Scientist: How does this antibody Fv sit on its target, a DUF6950 family protein from an unclassified Devosia?

Target: MSDLVTQHLRRWATTDFIWGETDCLMVLADYVLDRLGVDGAAHLRGRYRDRESCVALTGLDKGHEPVVAACCEIAGLARTIAPIRGDIGVLRLRKLEFGGLCLGDRWAAKTLDGLMMFDRPEIVAAWAVRG

Starting design: VH: EVQLVQSGGDLVQPGGSLRLSCAVSGFTVSEYAMTWVRQAPGRGLEWVSLIEQEGLTSYADSVKGRFTISRDNSKNTLYLQMNSLRVEDTAVYYCARYSSSADIPNALDYWGQGTLVTVSS VL: DIQMTQSPSALSASVGDRVTITCQASQDIDFLLNWYQQKPGKAPKLLIYDVSKLATGVPSRFSGGGSGTDFTFTISSLQPEDIATYYCHQAFSIPWTFGQGTKVELK

Co-folded model of the target and the binder:
């Protein structure tokens, strides 16, 4: 049986992108919930259905880090400057930001184009998911 | 019906420029990640460039700095601007759609017919 | 970058033969492997995605398998219309890469 990270990556790759259900933030919250039993995004889940309502609710257009940090605080996750496989974070690629799952040097994100992998992206912030 | 119709191939001299077009129908060009893949004569397939739905662009190292992928929603067309062309850029260039749907995830499900670019003195 | 190595580079087979092509990735690509068929003068056509799933309209004589770094593509009973070059493709990480191709010819 593959580990939990791999199981979630398969799910990201084989499911549609749906705002408020399987977007780049919700899939990370699902992974943390599955691994640690805590839902840092319970207050957001199902509360938006498209990019416009997500932005209106969360302010996501002003950066992913504040939104993810708030969810990570609810989930009790500590920040880390040395992320490892299974940790989560916010990636920056040119002018775009994504919520991401650390695989080591590579990071995975659930995007409008499904599962995408990035080699050594700029990391805005990361949180330890250890348990 | 999904279609990708290509144009813009030509014979050009080294150092020259050319813009390839890929007019799509059956979907809006910004609804999918779109890619260019090339095939030198008698050779295999080589990925060239990708533009994601959110506009992030990526390039193979061999073309980085010389080629630019773009799209125009009003014309429903994907473009590849090729500058500083070299003999080794000679190939048939294909545009293709990247599907991320649950039905066919993570694959190039529709391809254009290809257009030949020849770079020769 | 992830290198994709196909074997063999070419093969000849008779109608009805079982044909097997292998593809090896230089790194673990899990399940993100596709197979394309390209006939002379034509664009590639998606046959198999997600290692083993058949694209719409693809005959059941085509199959795929493997995981991680080692993958196989099989035609259970070669037909004349299957004469083509076959490419594996990893969609795991940018830059995407293809195998060098396997040309299948009729004996």
């Amino acid at each position: 049986m593959s580990d939990l990270v791999t199981q979630h990556l398969r799910r990201w790759a084989t499911t549609d992108f749906i705002w408020g259900e399987t977007d780049c933030l919700m899939v990370l919250a699902d992974y943390v919930l599955d691994r640690l039993g805590v839902d840092g995004a319970a207050h957001l889940r199902g509360r938006y259905r498209d990019r416009e309502s997500c932005v209106a609710l969360t302010g996501l257009d002003k950066g992913h880090e504040p939104v993810v940090a708030a969810c990570c605080e609810i989930a009790g996750l500590a920040r880390t400057i040395a992320p490892i496989r299974g940790d989560i974070g916010v990636l920056r690629l040119r002018k775009l930001e994504f919520g991401g799952l650390c695989l080591g040097d590579r990071w995975a994100a659930k995007t409008l184009d499904g599962l995408m992998m990035f080699d050594r992206p700029e990391i805005v912030a990361a949180w330890a998911v250890r348990g | 019906e999904v279609q990708l119709v290509q144009s813009g191939g030509d014979l050009v001299q080294p150092g020259g420029s050319l813009r390839l077009s890929c007019a799509v129908s059956g979907f809006t060009v910004s609804e999918y990640a779109m890619t260019w893949v090339r095939q030198a004569p008698g050779r295999g397939l080589e990925w060239v460039s990708l533009i994601e739905q959110e506009g992030l662009t990526s390039y193979a190292d061999s073309v980085k700095g010389r080629f630019t992928i773009s799209r125009d929603n009003s014309k429903n067309t994907l473009y590849l601007q090729m500058n500083s062309l070299r003999v080794e850029d000679t190939a048939v260039y294909y545009c293709a759609r990247y599907s991320s749907s649950a039905d066919i995830p993570n694959a190039l499900d529709y391809w254009g017919q290809g257009t030949l670019v020849t770079v020769s003195s | 970058d992830i290198q994709m190595t196909q074997s063999p580079s070419a093969l000849s087979a008779s109608v009805g033969d079982r044909v097997t092509i292998t593809c090896q990735a230089s790194q673990d690509i899990d399940f993100l492997l596709n197979w394309y068929q390209q006939k002379p003068g034509k664009a590639p056509k998606l046959l198999i995605y997600d290692v083993s799933k058949l694209a719409t309209g693809v005959p059941s004589r085509f199959s795929g398998g493997g995981s991680g770094t080692d993958f196989t593509f099989t035609i259970s009973s070669l037909q004349p219309e299957d004469i083509a070059t076959y490419y594996c493709h990893q969609a795991f990480s940018i830059p995407w890469t293809f195998g060098q191709g396997t040309k299948v010819e009729l004996k």

Colleague: All structures and binding effects here are inferred by computation, not observed. Numbering is sequential along each chain, and residues not marked heavy or light belong to the target. Heavy Ala33, Gln53 and Ser100 gather around the loop bearing Leu112 and Asp113, while light Phe31 rests on the helix bearing Leu9, Arg10 and Ala13.

Scientist: What happens with heavy Glu54Asp/Leu56Asp and light Phe31Leu?

Colleague: Heavy Glu54 touches Leu112, heavy Leu56 covers Leu93 and Phe98, and light Phe31 meets that helix. The mutant underperforms badly in silico, with no reliable pose. Placing charge against hydrophobic residues may contribute, but the substitutions cannot be separated.

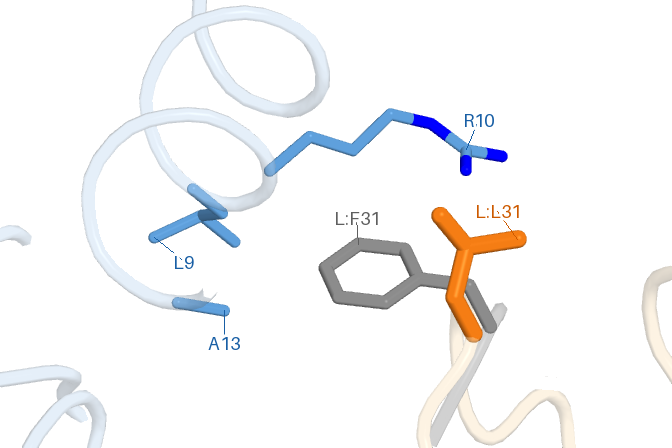
Light Phe31Leu is overlaid on the parent pose, with the old side chain gray, the new orange, and target Leu9, Arg10 and Ala13 blue. In every panel, a dashed line is a polar contact in that particular model; the text counts only contacts that most of the models share.

Scientist: And heavy Gln53Arg with light Asp30Pro/Ser93Asp?

Colleague: Heavy Gln53 hydrogen-bonds to Asp113 and the Leu112 backbone, light Asp30 pairs with Arg10, and light Ser93 grazes Arg106 and Met117. This is a far better predicted binder and becomes the parent sequence. Light Asp93 packs against both neighbours and forms a salt bridge with Arg106, which loses its bond to light Gln27. Light Pro30 makes little contact, but light Asp50 takes over Arg10, and light Phe31 and Leu32 gain packing. Heavy Arg53 holds the loop, though it loses a hydrogen bond to Asp113. The new charge pairing plausibly helps, but no substitution earns sole credit.

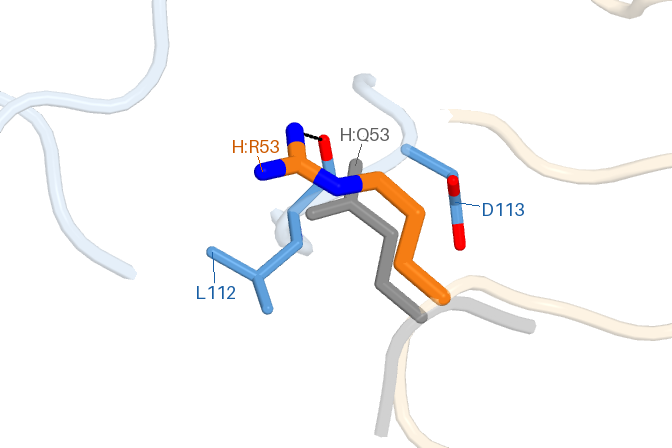
Heavy Gln53Arg is shown with target Leu112 and Asp113.

Scientist: What about heavy Ser58Tyr?

Colleague: The serine has no steady target contact. The modelled interface deteriorates. Tyrosine only brushes Phe118, perhaps adding bulk without useful packing.

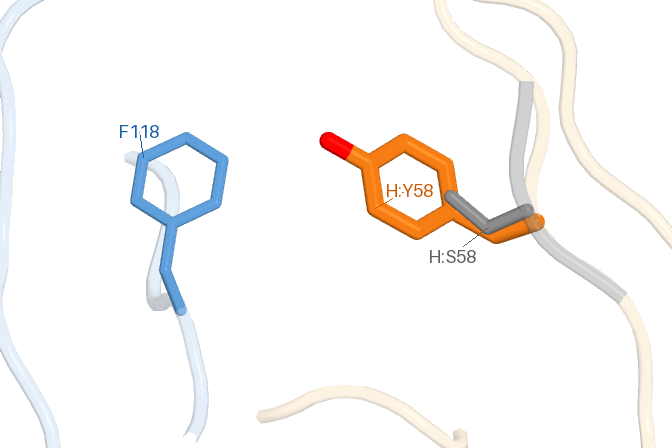
Heavy Ser58Tyr is shown with target Phe118.

Scientist: How does heavy Glu52Tyr fare?

Colleague: The glutamate sits near Asp113, another negative charge. Predicted binding is about the same, so the parent sequence stays. Tyrosine packs against Asp113 and Met116, while light Pro30 gains contact with Thr6 and light Ile94 with Arg106. These apparent gains leave the tie unexplained.

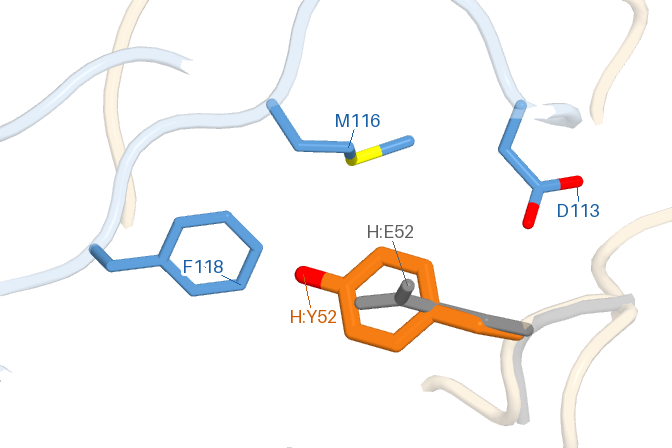
Heavy Glu52Tyr is shown with target Asp113, Met116 and Phe118.

Scientist: And heavy Ser100Asn?

Colleague: The serine bonds to the Leu112 backbone and lies against Asp113. The mutant is a poorer predicted binder. Asparagine keeps both contacts and heavy Glu52 reaches Met116, but heavy Ala102 leaves Thr15, suggesting that the larger side chain shifts CDR-H3.

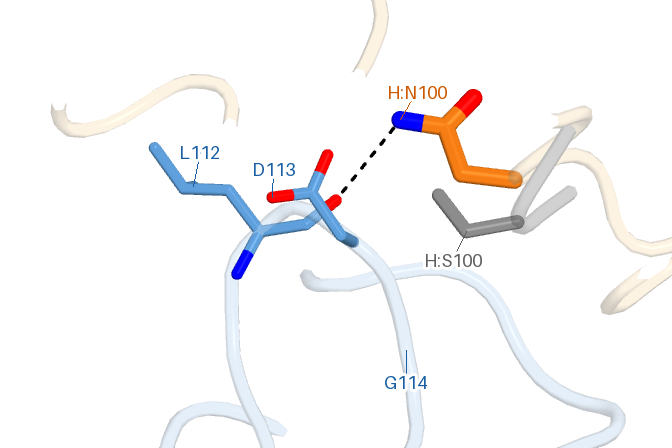
Heavy Ser100Asn is shown with target Leu112, Asp113 and Gly114.

Scientist: What of heavy Arg53Gln/Tyr98Leu with light Leu32Glu?

Colleague: Heavy Arg53 holds Leu112 and Asp113, heavy Tyr98 skims Asp113, Leu115 and Met116, and light Leu32 touches Ala13. This is expected to be a much weaker binder, and its placement is uncertain. Glutamate beside nonpolar Ala13 is one possible cause.

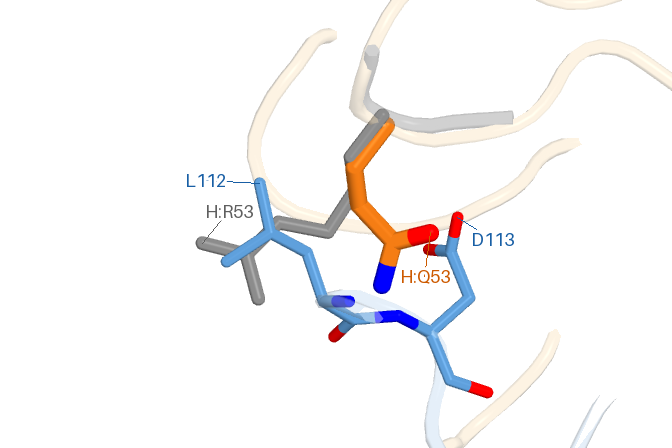
Heavy Arg53Gln is overlaid on the parent pose beside target Leu112 and Asp113.

Scientist: And heavy Asn106Met?

Colleague: In the parent sequence, the asparagine bonds to the Leu115 backbone. The mutant outperforms in silico and is carried forward. Methionine lies against Ala13, Gly114 and Leu115, while heavy Glu52 and Tyr98 gain packing on Met116, the latter also on Asp113. A flexible hydrophobic side chain probably suits this nonpolar patch well enough to outweigh the lost bond.

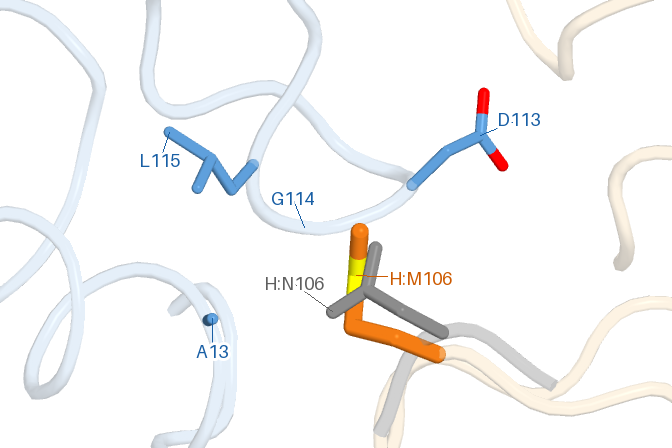
Heavy Asn106Met is shown with target Ala13, Asp113, Gly114 and Leu115.

Scientist: How about heavy Leu50Tyr with light Leu32Phe/Asp93Leu?

Colleague: Heavy Leu50 grazes Met116, light Leu32 meets Ala13, and light Asp93 pairs with Arg106 and touches Met117. The modelled interface deteriorates sharply, leaving no dependable pose. Leucine cannot form the salt bridge, and the new rings may crowd their neighbours.

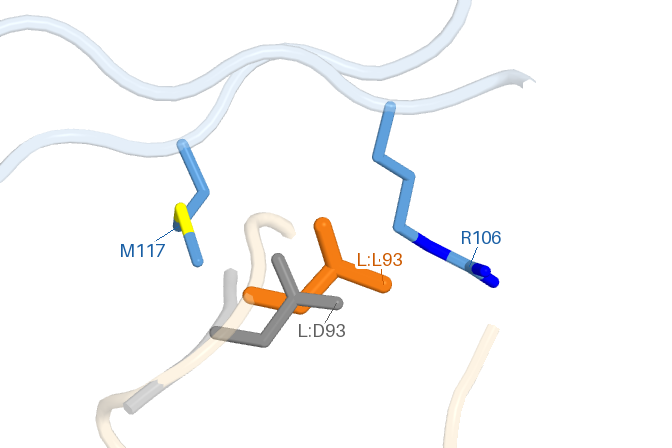
Light Asp93Leu is shown with target Arg106 and Met117.

Scientist: What follows from heavy Arg53Tyr/Ala102Asp with light Ile94Thr?

Colleague: Heavy Arg53 grips Leu112 and Asp113, heavy Ala102 touches Thr15 and bonds through its backbone to Asp16, and light Ile94 just reaches Arg106. The mutant is a far poorer predicted binder. Heavy Asp102 brings negative charge beside Asp16, heavy Tyr53 and Ser100 lack the bonds to Leu112, and light Thr94 stays marginal. Repulsion and lost hydrogen bonds could both contribute.

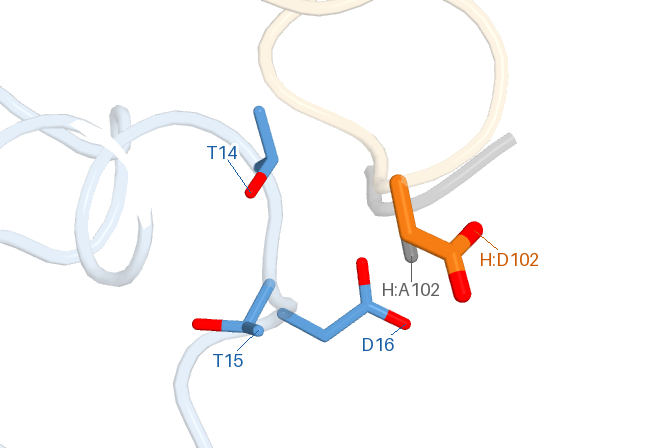
Heavy Ala102Asp is shown with target Thr14, Thr15 and Asp16.

Scientist: And heavy Glu52Tyr in the present parent sequence?

Colleague: The glutamate, still near Asp113, now also touches Met116. The mutant performs about equally in silico and is not kept. Tyrosine packs against both, but heavy Tyr98 loses Met116. Two ties suggest that relieving this charge pairing with tyrosine brings little net benefit.

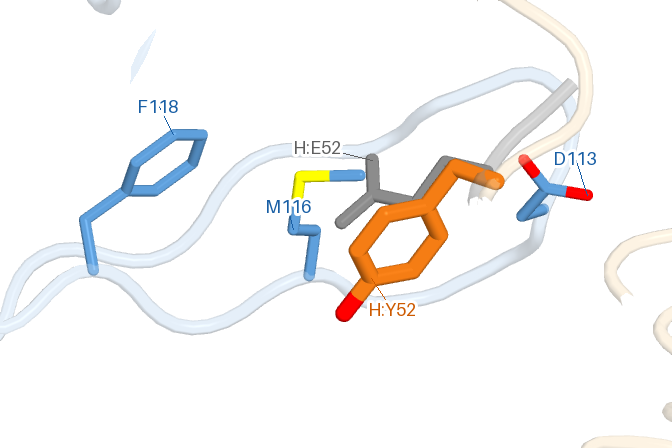
Heavy Glu52Tyr is shown with target Asp113, Met116 and Phe118.

Scientist: What about heavy Ser100Ile with light Phe31Ala/Asp50Tyr?

Colleague: Heavy Ser100 engages Leu112 and Asp113, light Phe31 covers Leu9, Arg10, Ala13 and Leu115, and light Asp50 pairs with Arg10. A much weaker binder is expected. No convincing pose emerges, possibly because a hydroxyl, broad ring packing and a salt bridge disappear together.

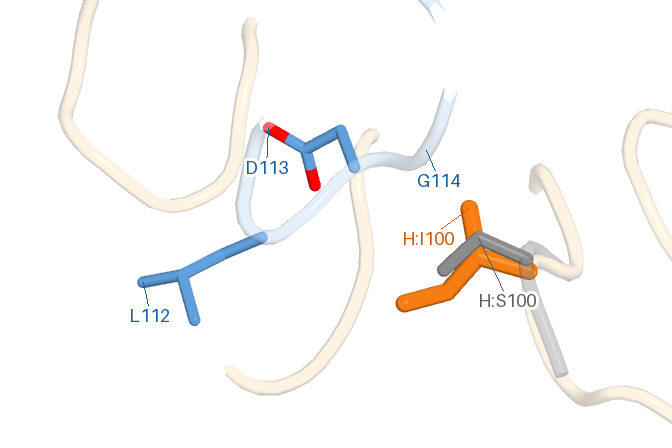
Heavy Ser100Ile is shown with target Leu112, Asp113 and Gly114.

Scientist: And heavy Tyr98Gly with light Phe31Arg/Asp50Tyr?

Colleague: Heavy Tyr98 rests on Asp113 and Met116, while both light residues engage the helix at Arg10. This mutant underperforms severely in silico and cannot be placed reliably. Adding positive charge near Arg10 while removing its acidic partner is probably unfavorable, as is losing the heavy-chain ring.

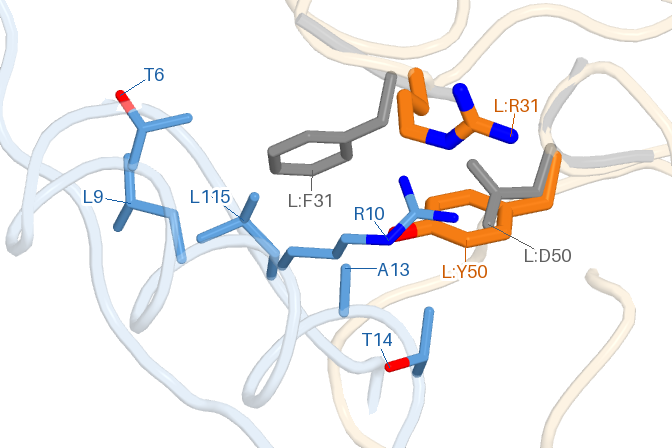
Light Phe31Arg/Asp50Tyr is overlaid on the parent pose beside target Thr6, Leu9, Arg10, Ala13, Thr14 and Leu115.

Scientist: How does heavy Glu54Leu/Pro105Gly with light Asp93Phe fare?

Colleague: Heavy Glu54 touches Leu112 and now pairs with target Arg51, heavy Pro105 sits on Thr14, and light Asp93 engages Arg106 and Met117. The modelled interface deteriorates greatly. Heavy Leu54 reaches Leu96, Phe98 and Leu112, and light Phe93 lies against Arg106, but both salt bridges vanish and heavy Gly105 only brushes Ala13. The added packing apparently cannot offset those losses and a potentially looser loop.

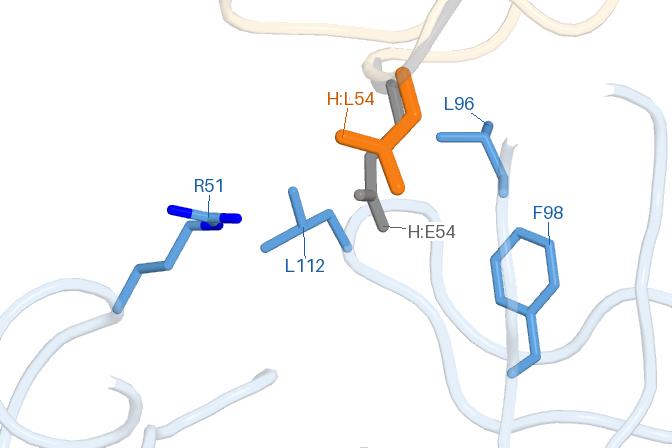
Heavy Glu54Leu is shown with target Arg51, Leu96, Phe98 and Leu112.

Scientist: What of heavy Ala33Tyr/Glu54Leu/Met106Gln?

Colleague: Heavy Ala33 adjoins Asp113, heavy Glu54 meets Arg51 and Leu112, and heavy Met106 covers Ala13, Gly114 and Leu115. This is a much poorer predicted binder, without a trustworthy pose. Tyrosine may crowd Asp113, and glutamine may be too polar for its patch.

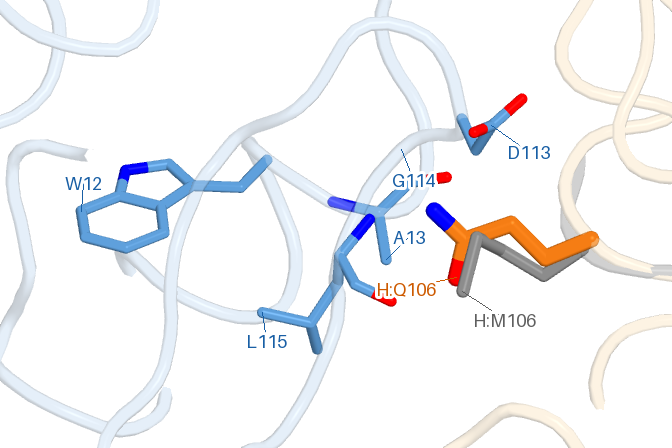
Heavy Met106Gln is overlaid on the parent pose beside target Trp12, Ala13, Asp113, Gly114 and Leu115.

Scientist: And heavy Ser101Thr with light Pro30Val/Ala55Leu?

Colleague: Heavy Ser101 grazes Asp16, light Pro30 touches Thr6, and light Ala55 has no lasting target contact. The modelled interface improves, making this the parent sequence. Light Val30 packs against Thr6 and Arg10 and bonds to Arg10 through its backbone, while the other substitutions add no contacts. Heavy Ser100 switches its bond to the Asp113 backbone, and heavy Ala33 and Tyr98 lose packing on that residue. Closer engagement of the helix may explain the gain, though valine's effect is not isolated.

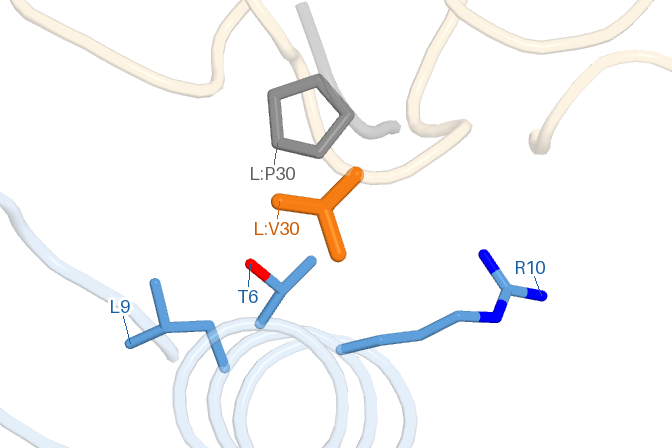
Light Pro30Val is shown with target Thr6, Leu9 and Arg10.

Scientist: Which design is best overall?

Colleague: That one, combining heavy Gln53Arg/Ser101Thr/Asn106Met with light Asp30Val/Ala55Leu/Ser93Asp. It is expected to be a far stronger binder than the start, and its interface is confidently modelled.

Final design: VH: EVQLVQSGGDLVQPGGSLRLSCAVSGFTVSEYAMTWVRQAPGRGLEWVSLIEREGLTSYADSVKGRFTISRDNSKNTLYLQMNSLRVEDTAVYYCARYSSTADIPMALDYWGQGTLVTVSS VL: DIQMTQSPSALSASVGDRVTITCQASQDIVFLLNWYQQKPGKAPKLLIYDVSKLLTGVPSRFSGGGSGTDFTFTISSLQPEDIATYYCHQAFDIPWTFGQGTKVELK

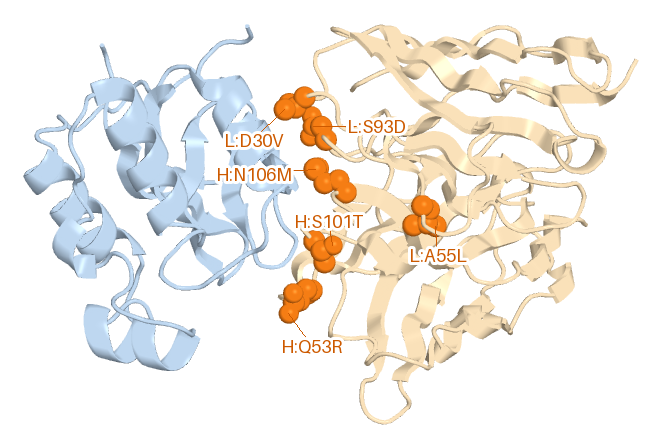
The final complex shows the target pale blue and the binder pale orange, with side chains that differ from the start as orange spheres.

Scientist: So what does this target want from a binder?

Colleague: The predictions favor acids at light 50 and 93, facing Arg10 and Arg106, and hydrogen bonds to the Leu112–Asp113 loop from heavy Ala33, Arg53 and a compact Ser100. They also favor hydrophobic packing: light Val30 and Leu32 on the helix, heavy Leu56 around Phe98, heavy Tyr98 on Met116, and heavy Met106 over Ala13 and Leu115, the only gain traced to a single substitution.

They disfavor tyrosine at heavy 58 and asparagine at heavy 100. More tentatively, because those substitutions come in groups, they argue against breaking the salt bridges, stripping the rings from heavy 98 or light 31, and placing acids beside Asp16 or the hydrophobic patches.